# A nanobody against a TusA family sulfurtransferase

The target was a sulfurtransferase TusA family protein: MGEIRVDVRGETCPVPLVEMRKAVKKASPGDIIEIVGTHPASKKEIPMAAHALAIKIISDEQIGDEWKIILQR

The starting nanobody, numbered sequentially along its chain: EVQLVESGGGLVQPGGSLRLSCAASGFTVSSAYMGWFRQAPGQEREFVAAILGAYGIPDYSDSAEGRFTISRDNAKNTVYLQMNSLKPEDTGVYFCARVVEDEDGGLYLVWGQGTQVTVSS

Backbone model:
Amino acid sequence: MGEIRVDVRGETCPVPLVEMRKAVKKASPGDIIEIVGTHPASKKEIPMAAHALAIKIISDEQIGDEWKIILQR
Amino acid sequence: EVQLVESGGGLVQPGGSLRLSCAASGFTVSSAYMGWFRQAPGQEREFVAAILGAYGIPDYSDSAEGRFTISRDNAKNTVYLQMNSLKPEDTGVYFCARVVEDEDGGLYLVWGQGTQVTVSS
Repeated sequence: MGEIRVDVRGETCPVPLVEMRKAVKKASPGDIIEIVGTHPASKKEIPMAAHALAIKIISDEQIGDEWKIILQR
Repeated sequence: EVQLVESGGGLVQPGGSLRLSCAASGFTVSSAYMGWFRQAPGQEREFVAAILGAYGIPDYSDSAEGRFTISRDNAKNTVYLQMNSLKPEDTGVYFCARVVEDEDGGLYLVWGQGTQVTVSS
């Protein structure tokens, strides 16, 4: 079981969503995808995209000005 | 009231094409997170394609990539799935789905009734 890390801090729409999609494509079933960002709109958009793609959301956290979302393929 | 109505399914020979439509009401598709799923008999519902947010970013399952195209027509408030090079393995009920946020910020899918696609010679 692998882990993919995506750092989109400082990026704005649509870059965080595009990078999430790329990570999902690279991932094998069961892989963990960790996404870290700062753009507030993307913190909402990524969970919505995950639901549309049937990707499980493990956690969704805000840590200061940063957010971290953990997905499992 | 959010409603999704699928249409365009039918019987087609292998190698054929179909275009599925998902007509939406109660919301606008232009910024929605929507997808197509399918379910074969005895199987769980599986992801096929999605169109994501205002930028309309498409994504596909491995089996759909290269053969299927998701799109939307904002004027008709409709999402489409163009399916080309159909195979018997594509047989199933195709469901349109939309991501919805409830009052507490929870996310869930709202489903259409489904449209049958049968690929058989």

All structures and changes in binding described here were computed rather than measured.

## 1. Y33→G

The predicted effect of Y33→G was much weaker binding. In the starting binder, Y33 of CDR1 lay against the target's helical residues E45, M48 and A49. Glycine has no side chain to cover that surface, which may explain why the design could not be placed reliably on the target. The start remained the running best.

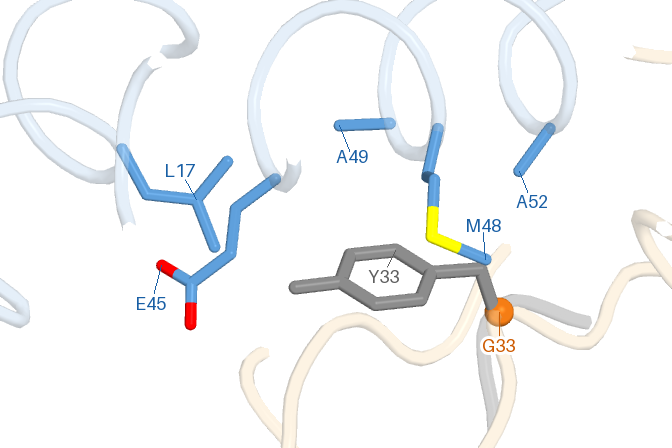
Y33→G laid onto the earlier pose, with the old side chain in gray, the new residue in orange and target residues including E45, M48 and A49 in blue. Throughout, dashed lines are the polar contacts of just the one model drawn; the text goes by what most predictions agree on, which may be fewer bonds.

## 2. L52→F/Y108→N

With L52→F/Y108→N, the nanobody was predicted to bind far more loosely. Its CDR2 residue L52 had touched target A49, while Y108 in CDR3 had no lasting partner. No dependable pose emerged. Crowding by the larger ring at 52 was plausible, but the substitutions could not be judged separately, and neither was kept.

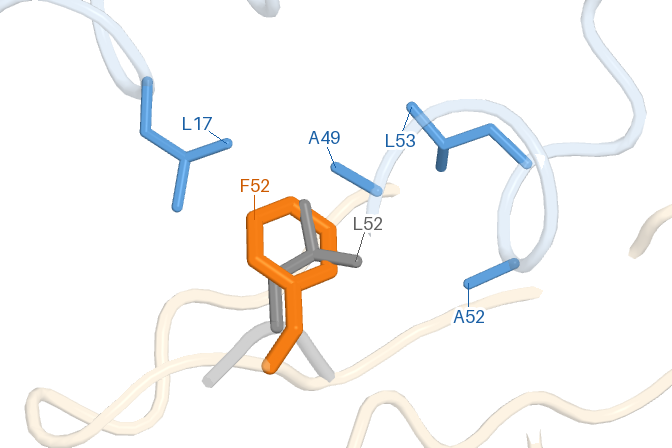
L52→F laid onto the earlier pose, beside target L17, A49, A52 and L53.

## 3. Y33→I/Y55→V

After Y33→I/Y55→V, the binder was expected to hold the target far more loosely than the running best did. Binder Y33 had covered target E45, M48 and A49, and Y55 in CDR2 had met the target's loop residues C13 and P14. Shorter, branched side chains may have lacked the reach of those rings, although the pose was too uncertain to tell. Both were discarded.

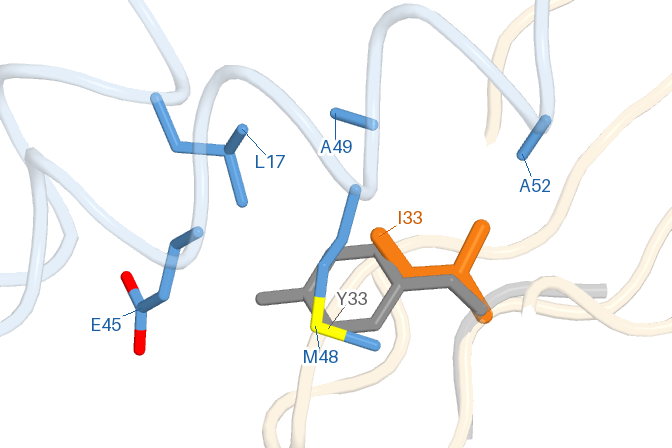
Y33→I superimposed on the earlier pose, near target E45, M48 and A49.

## 4. D59→S

The likely effect of D59→S, as modelled, was much weaker binding. Binder D59 in CDR2 had formed salt bridges with target R21 and K25 and rested against L53. Serine cannot supply a negative charge to that basic patch, which probably accounted for the loss. The design had no trustworthy pose, and aspartate stayed.

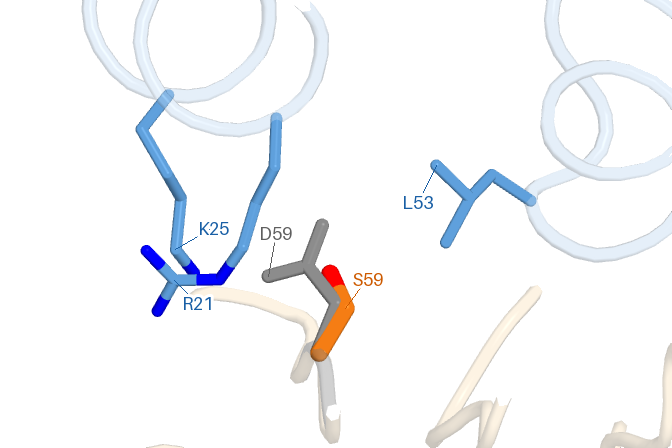
D59→S laid onto the earlier pose, with target R21, K25 and L53.

## 5. Y33→F/L109→K

With Y33→F/L109→K, the nanobody was predicted to bind more tightly, and this design became the running best. Binder F33 still packed against target E45, M48 and A49, suggesting that the ring mattered more than the hydroxyl. In CDR3, L109 had only grazed target H51, whereas K109 made a hydrogen bond to its backbone. Lysine's long, flexible donor suits such a contact, but the gain belonged to the pair.

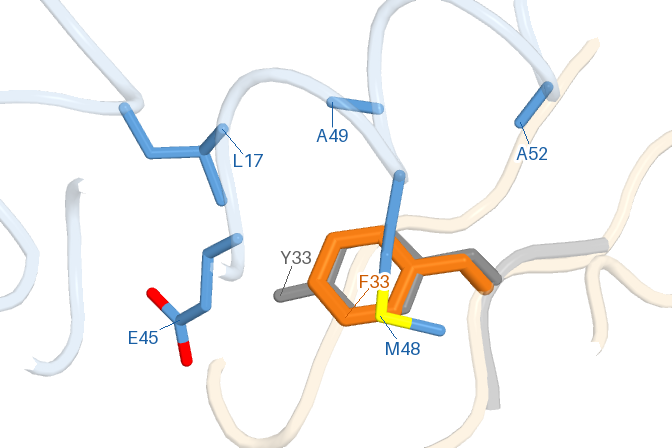
Y33→F among target L17, E45, M48, A49 and A52.

## 6. A50→Y/E101→D

After A50→Y/E101→D, the computed hold on the target was far looser, and both substitutions were dropped. Binder A50 in CDR2 had sat against target A52; tyrosine met A49 instead, and binder F37, L52 and D59 lost their packing against target A54, A49 and L53, respectively. In CDR3, D101 lacked the salt bridge that E101 had made with target K44. One side chain was probably too bulky and the other too short.

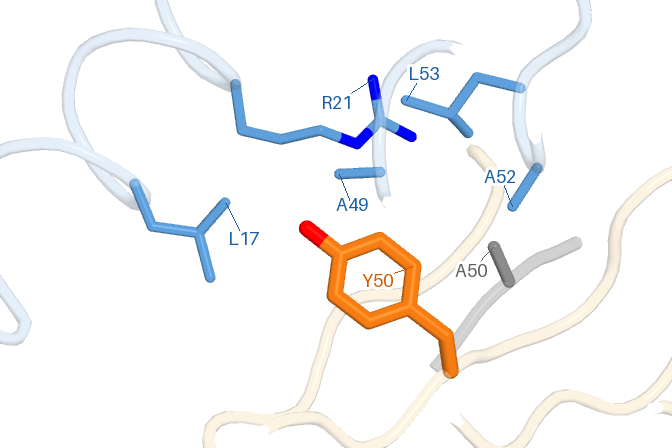
A50→Y near target A49, A52 and L53.

## 7. P58→I

The predicted effect of P58→I was stronger binding, and it was carried forward. This CDR2 position made a hydrogen bond to target R21 through its backbone both before and after, while neighbouring binder I57 gained packing against R21. Since the new side chain made no contact itself, removing proline's constraint may have let the loop settle more closely.

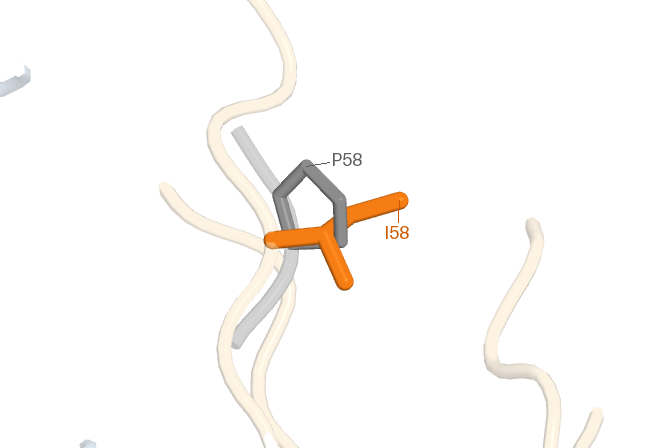
P58→I, with no target residue near enough to be drawn.

## 8. D104→G

With D104→G, the nanobody was predicted to bind much like the running best. Neither residue at this CDR3 position engaged the target steadily, so removing the charge apparently cost little and offered little. The running best kept D104.

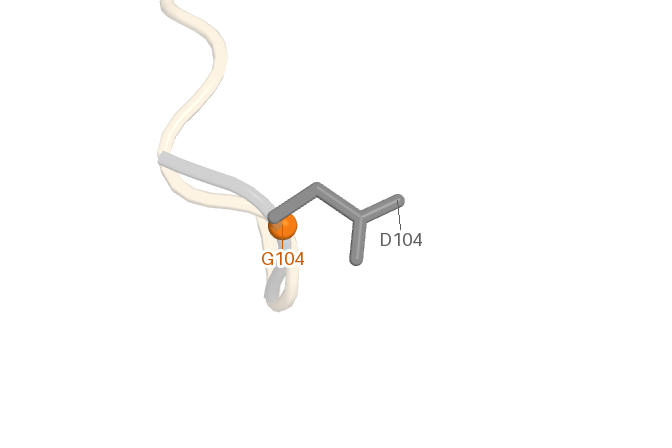
D104→G, with no target residue within drawing distance.

## 9. I57→F/V100→A

After I57→F/V100→A, the binder was expected to hold the target more tightly, and both substitutions entered the running best. In CDR2, F57 retained isoleucine's contacts with target L17, V18 and R21 and also reached P14. Binder L52 gained packing against R21, although D59 lost its salt bridge, and framework Y60 its backbone hydrogen bond, to target K25.

The broader ring plausibly suited this largely nonpolar patch. Binder position 100 had no stable contact in either form, but an indirect contribution could not be excluded.

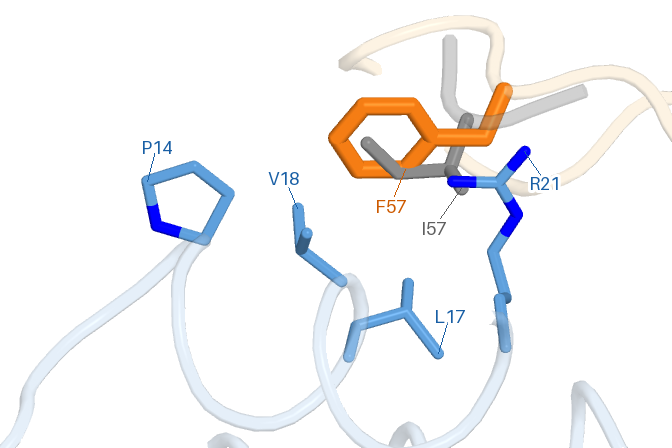
I57→F against target P14, L17, V18 and R21.

## 10. L52→W

The modelled effect of L52→W was weaker binding, so leucine stayed. Tryptophan preserved the contacts with target R21 and A49 and added L17, but binder F57 lost touch with target P14. The large indole may have gained its contact by disturbing a well-placed neighbour.

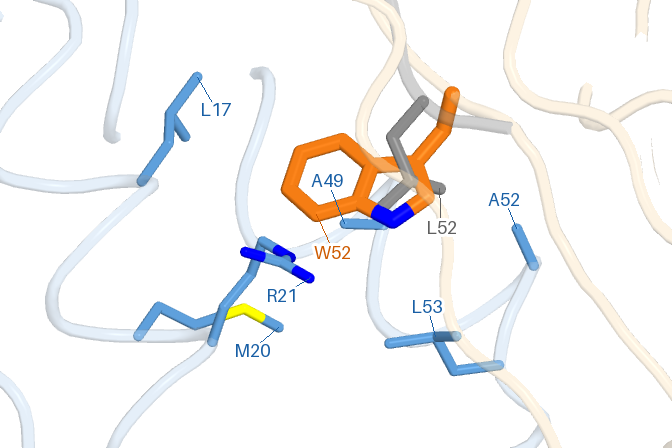
L52→W beside target residues including L17, R21 and A49.

## 11. A50→F

With A50→F, the nanobody was predicted to bind far more loosely, and the design was set aside. Alanine's contact with target A52 gave way to a glancing touch on A49. Binder F33 exchanged target E45 and A49 for A52, binder L52 picked up L17 and E45, and framework F37 lost target A54. As with tyrosine in design 6, a ring at 50 seemed to force the interface to rearrange, this time with no second substitution involved.

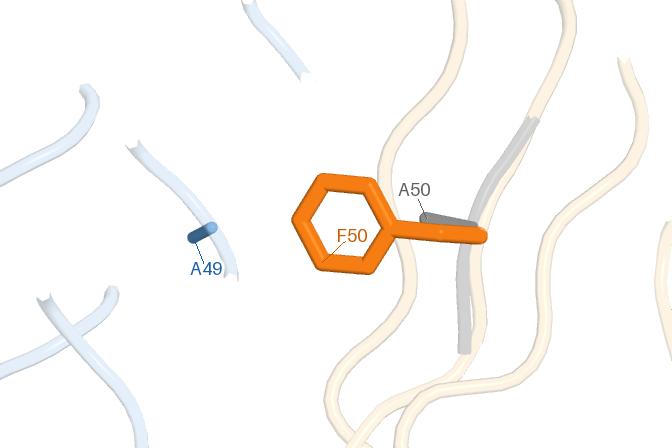
A50→F near target A49, with the old binder laid onto the new pose.

## 12. F57→P/K109→D

After F57→P/K109→D, the predicted hold was far looser than that of the running best. Binder P57 still touched target L17 and R21 but no longer P14 or V18; binder L52 also lost R21, and Y55 lost P14. Binder D109 made a hydrogen bond to target H51, replacing lysine's bond to that residue's backbone. Reduced CDR2 packing and the charge reversal could both have contributed, and neither substitution was retained.

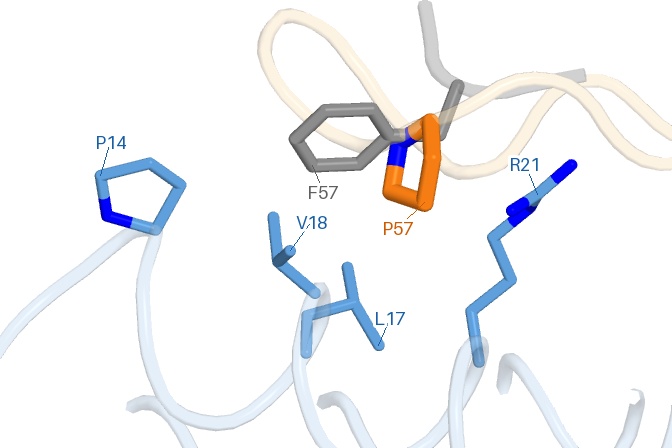
F57→P with target P14, L17, V18 and R21.

## 13. F33→Y/Y55→F

The expected effect of F33→Y/Y55→F was binding neither appreciably stronger nor weaker, leaving the running best unchanged. Binder Y33 covered target E45, M48 and A49 as phenylalanine had, and F55 kept target P14 while losing C13. Both positions seemed to accept either ring, although opposing effects could have cancelled.

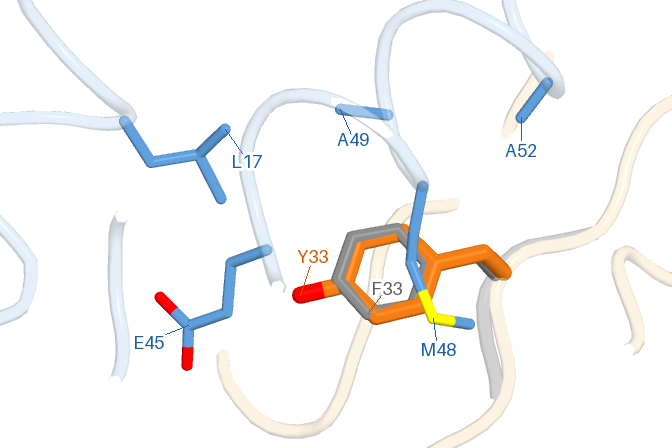
F33→Y beside target E45, M48 and A49.

## 14. Y55→V/F57→Q

With Y55→V/F57→Q, the nanobody was computed to bind far more loosely, and the pair was rejected. Binder V55 kept target P14 but lost C13. Binder Q57 lost P14, still lay against L17, V18 and R21, and added a hydrogen bond to the L17 backbone. Binder D59 and Y60 regained their bonds to target K25, while L52 lost R21. The added polar contacts apparently could not compensate for the missing aromatic surface.

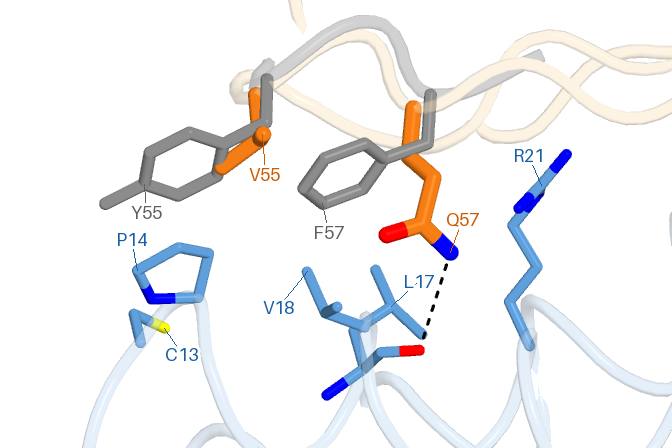
Y55→V/F57→Q with target C13, P14, L17, V18 and R21.

## 15. F57→I/L107→G

After F57→I/L107→G, the binder was predicted to hold on far more loosely than the running best, which stood. In CDR3, L107 had nestled against target P47, M48 and H51; glycine offered only a backbone hydrogen bond to H51. Binder I57 fell short of target P14 and L52 lost R21, though D59 recovered its salt bridge to K25. Removing nonpolar surface at two sites probably explained the decline, in unknown proportions.

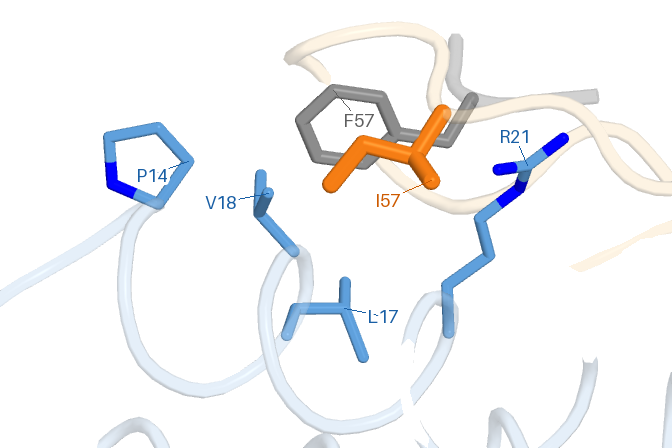
F57→I near target P14, L17, V18 and R21.

## 16. L52→F/I58→T

The predicted effect of L52→F/I58→T was much weaker binding, and neither was adopted. Binder F52 added target L17 and L53 to leucine's contacts with R21 and A49, and T58 preserved the backbone hydrogen bond to R21. These contacts did not explain the loss, though it agreed with the other designs that placed a ring at 52.

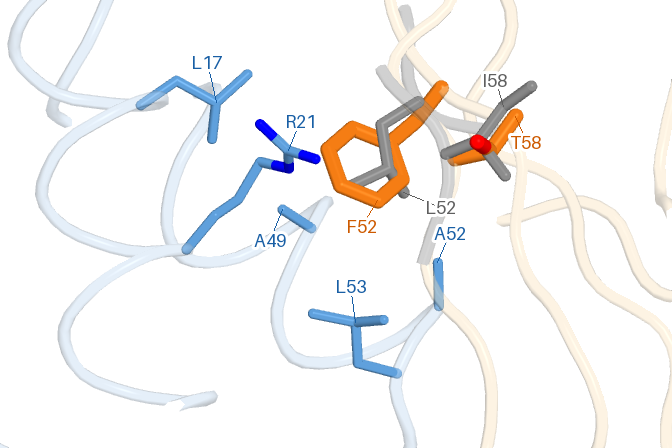
L52→F/I58→T with target L17, R21, A49, A52 and L53.

## The best design and what the target favors

Design 9 was the best overall. It carried Y33→F/I57→F/P58→I/V100→A/L109→K and was predicted to bind far more strongly than the start, with a confidently modelled interface.

Its sequence was: EVQLVESGGGLVQPGGSLRLSCAASGFTVSSAFMGWFRQAPGQEREFVAAILGAYGFIDYSDSAEGRFTISRDNAKNTVYLQMNSLKPEDTGVYFCARVAEDEDGGLYKVWGQGTQVTVSS

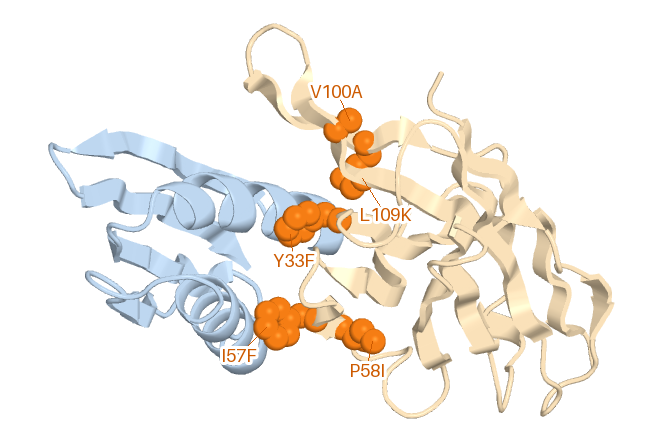
The final complex, with the target in pale blue, the binder in pale orange and side chains that differ from the start as orange spheres.

The predictions favor aromatic rings at three binder positions: phenylalanine or tyrosine at 33 over target E45, M48 and A49; either ring at 55 beside P14; and phenylalanine at 57 across P14, L17, V18 and R21. They favor smaller side chains nearby, with alanine at 50 against target A52 and leucine at 52 against R21 and A49. Binder L107 extends the nonpolar surface over target P47, M48 and H51. Binder V99, F37 and F47 add further packing but were never varied.

Among polar contacts, the predictions favor aspartate at 59 facing target R21, whereas bonds to K25 appear dispensable. The best design also pairs binder E101 with target K44 and binder K109 with the H51 backbone, though neither position was tested alone. At 58, which bonds through its backbone, isoleucine is preferred to proline.

The changes to avoid, on these predictions, are rings at 50 or 52, loss of the charge at 59, and smaller side chains in place of the rings at 33, 55 and 57 or the leucine at 107, with the caution that the evidence at 55, 57 and 107 comes from paired substitutions.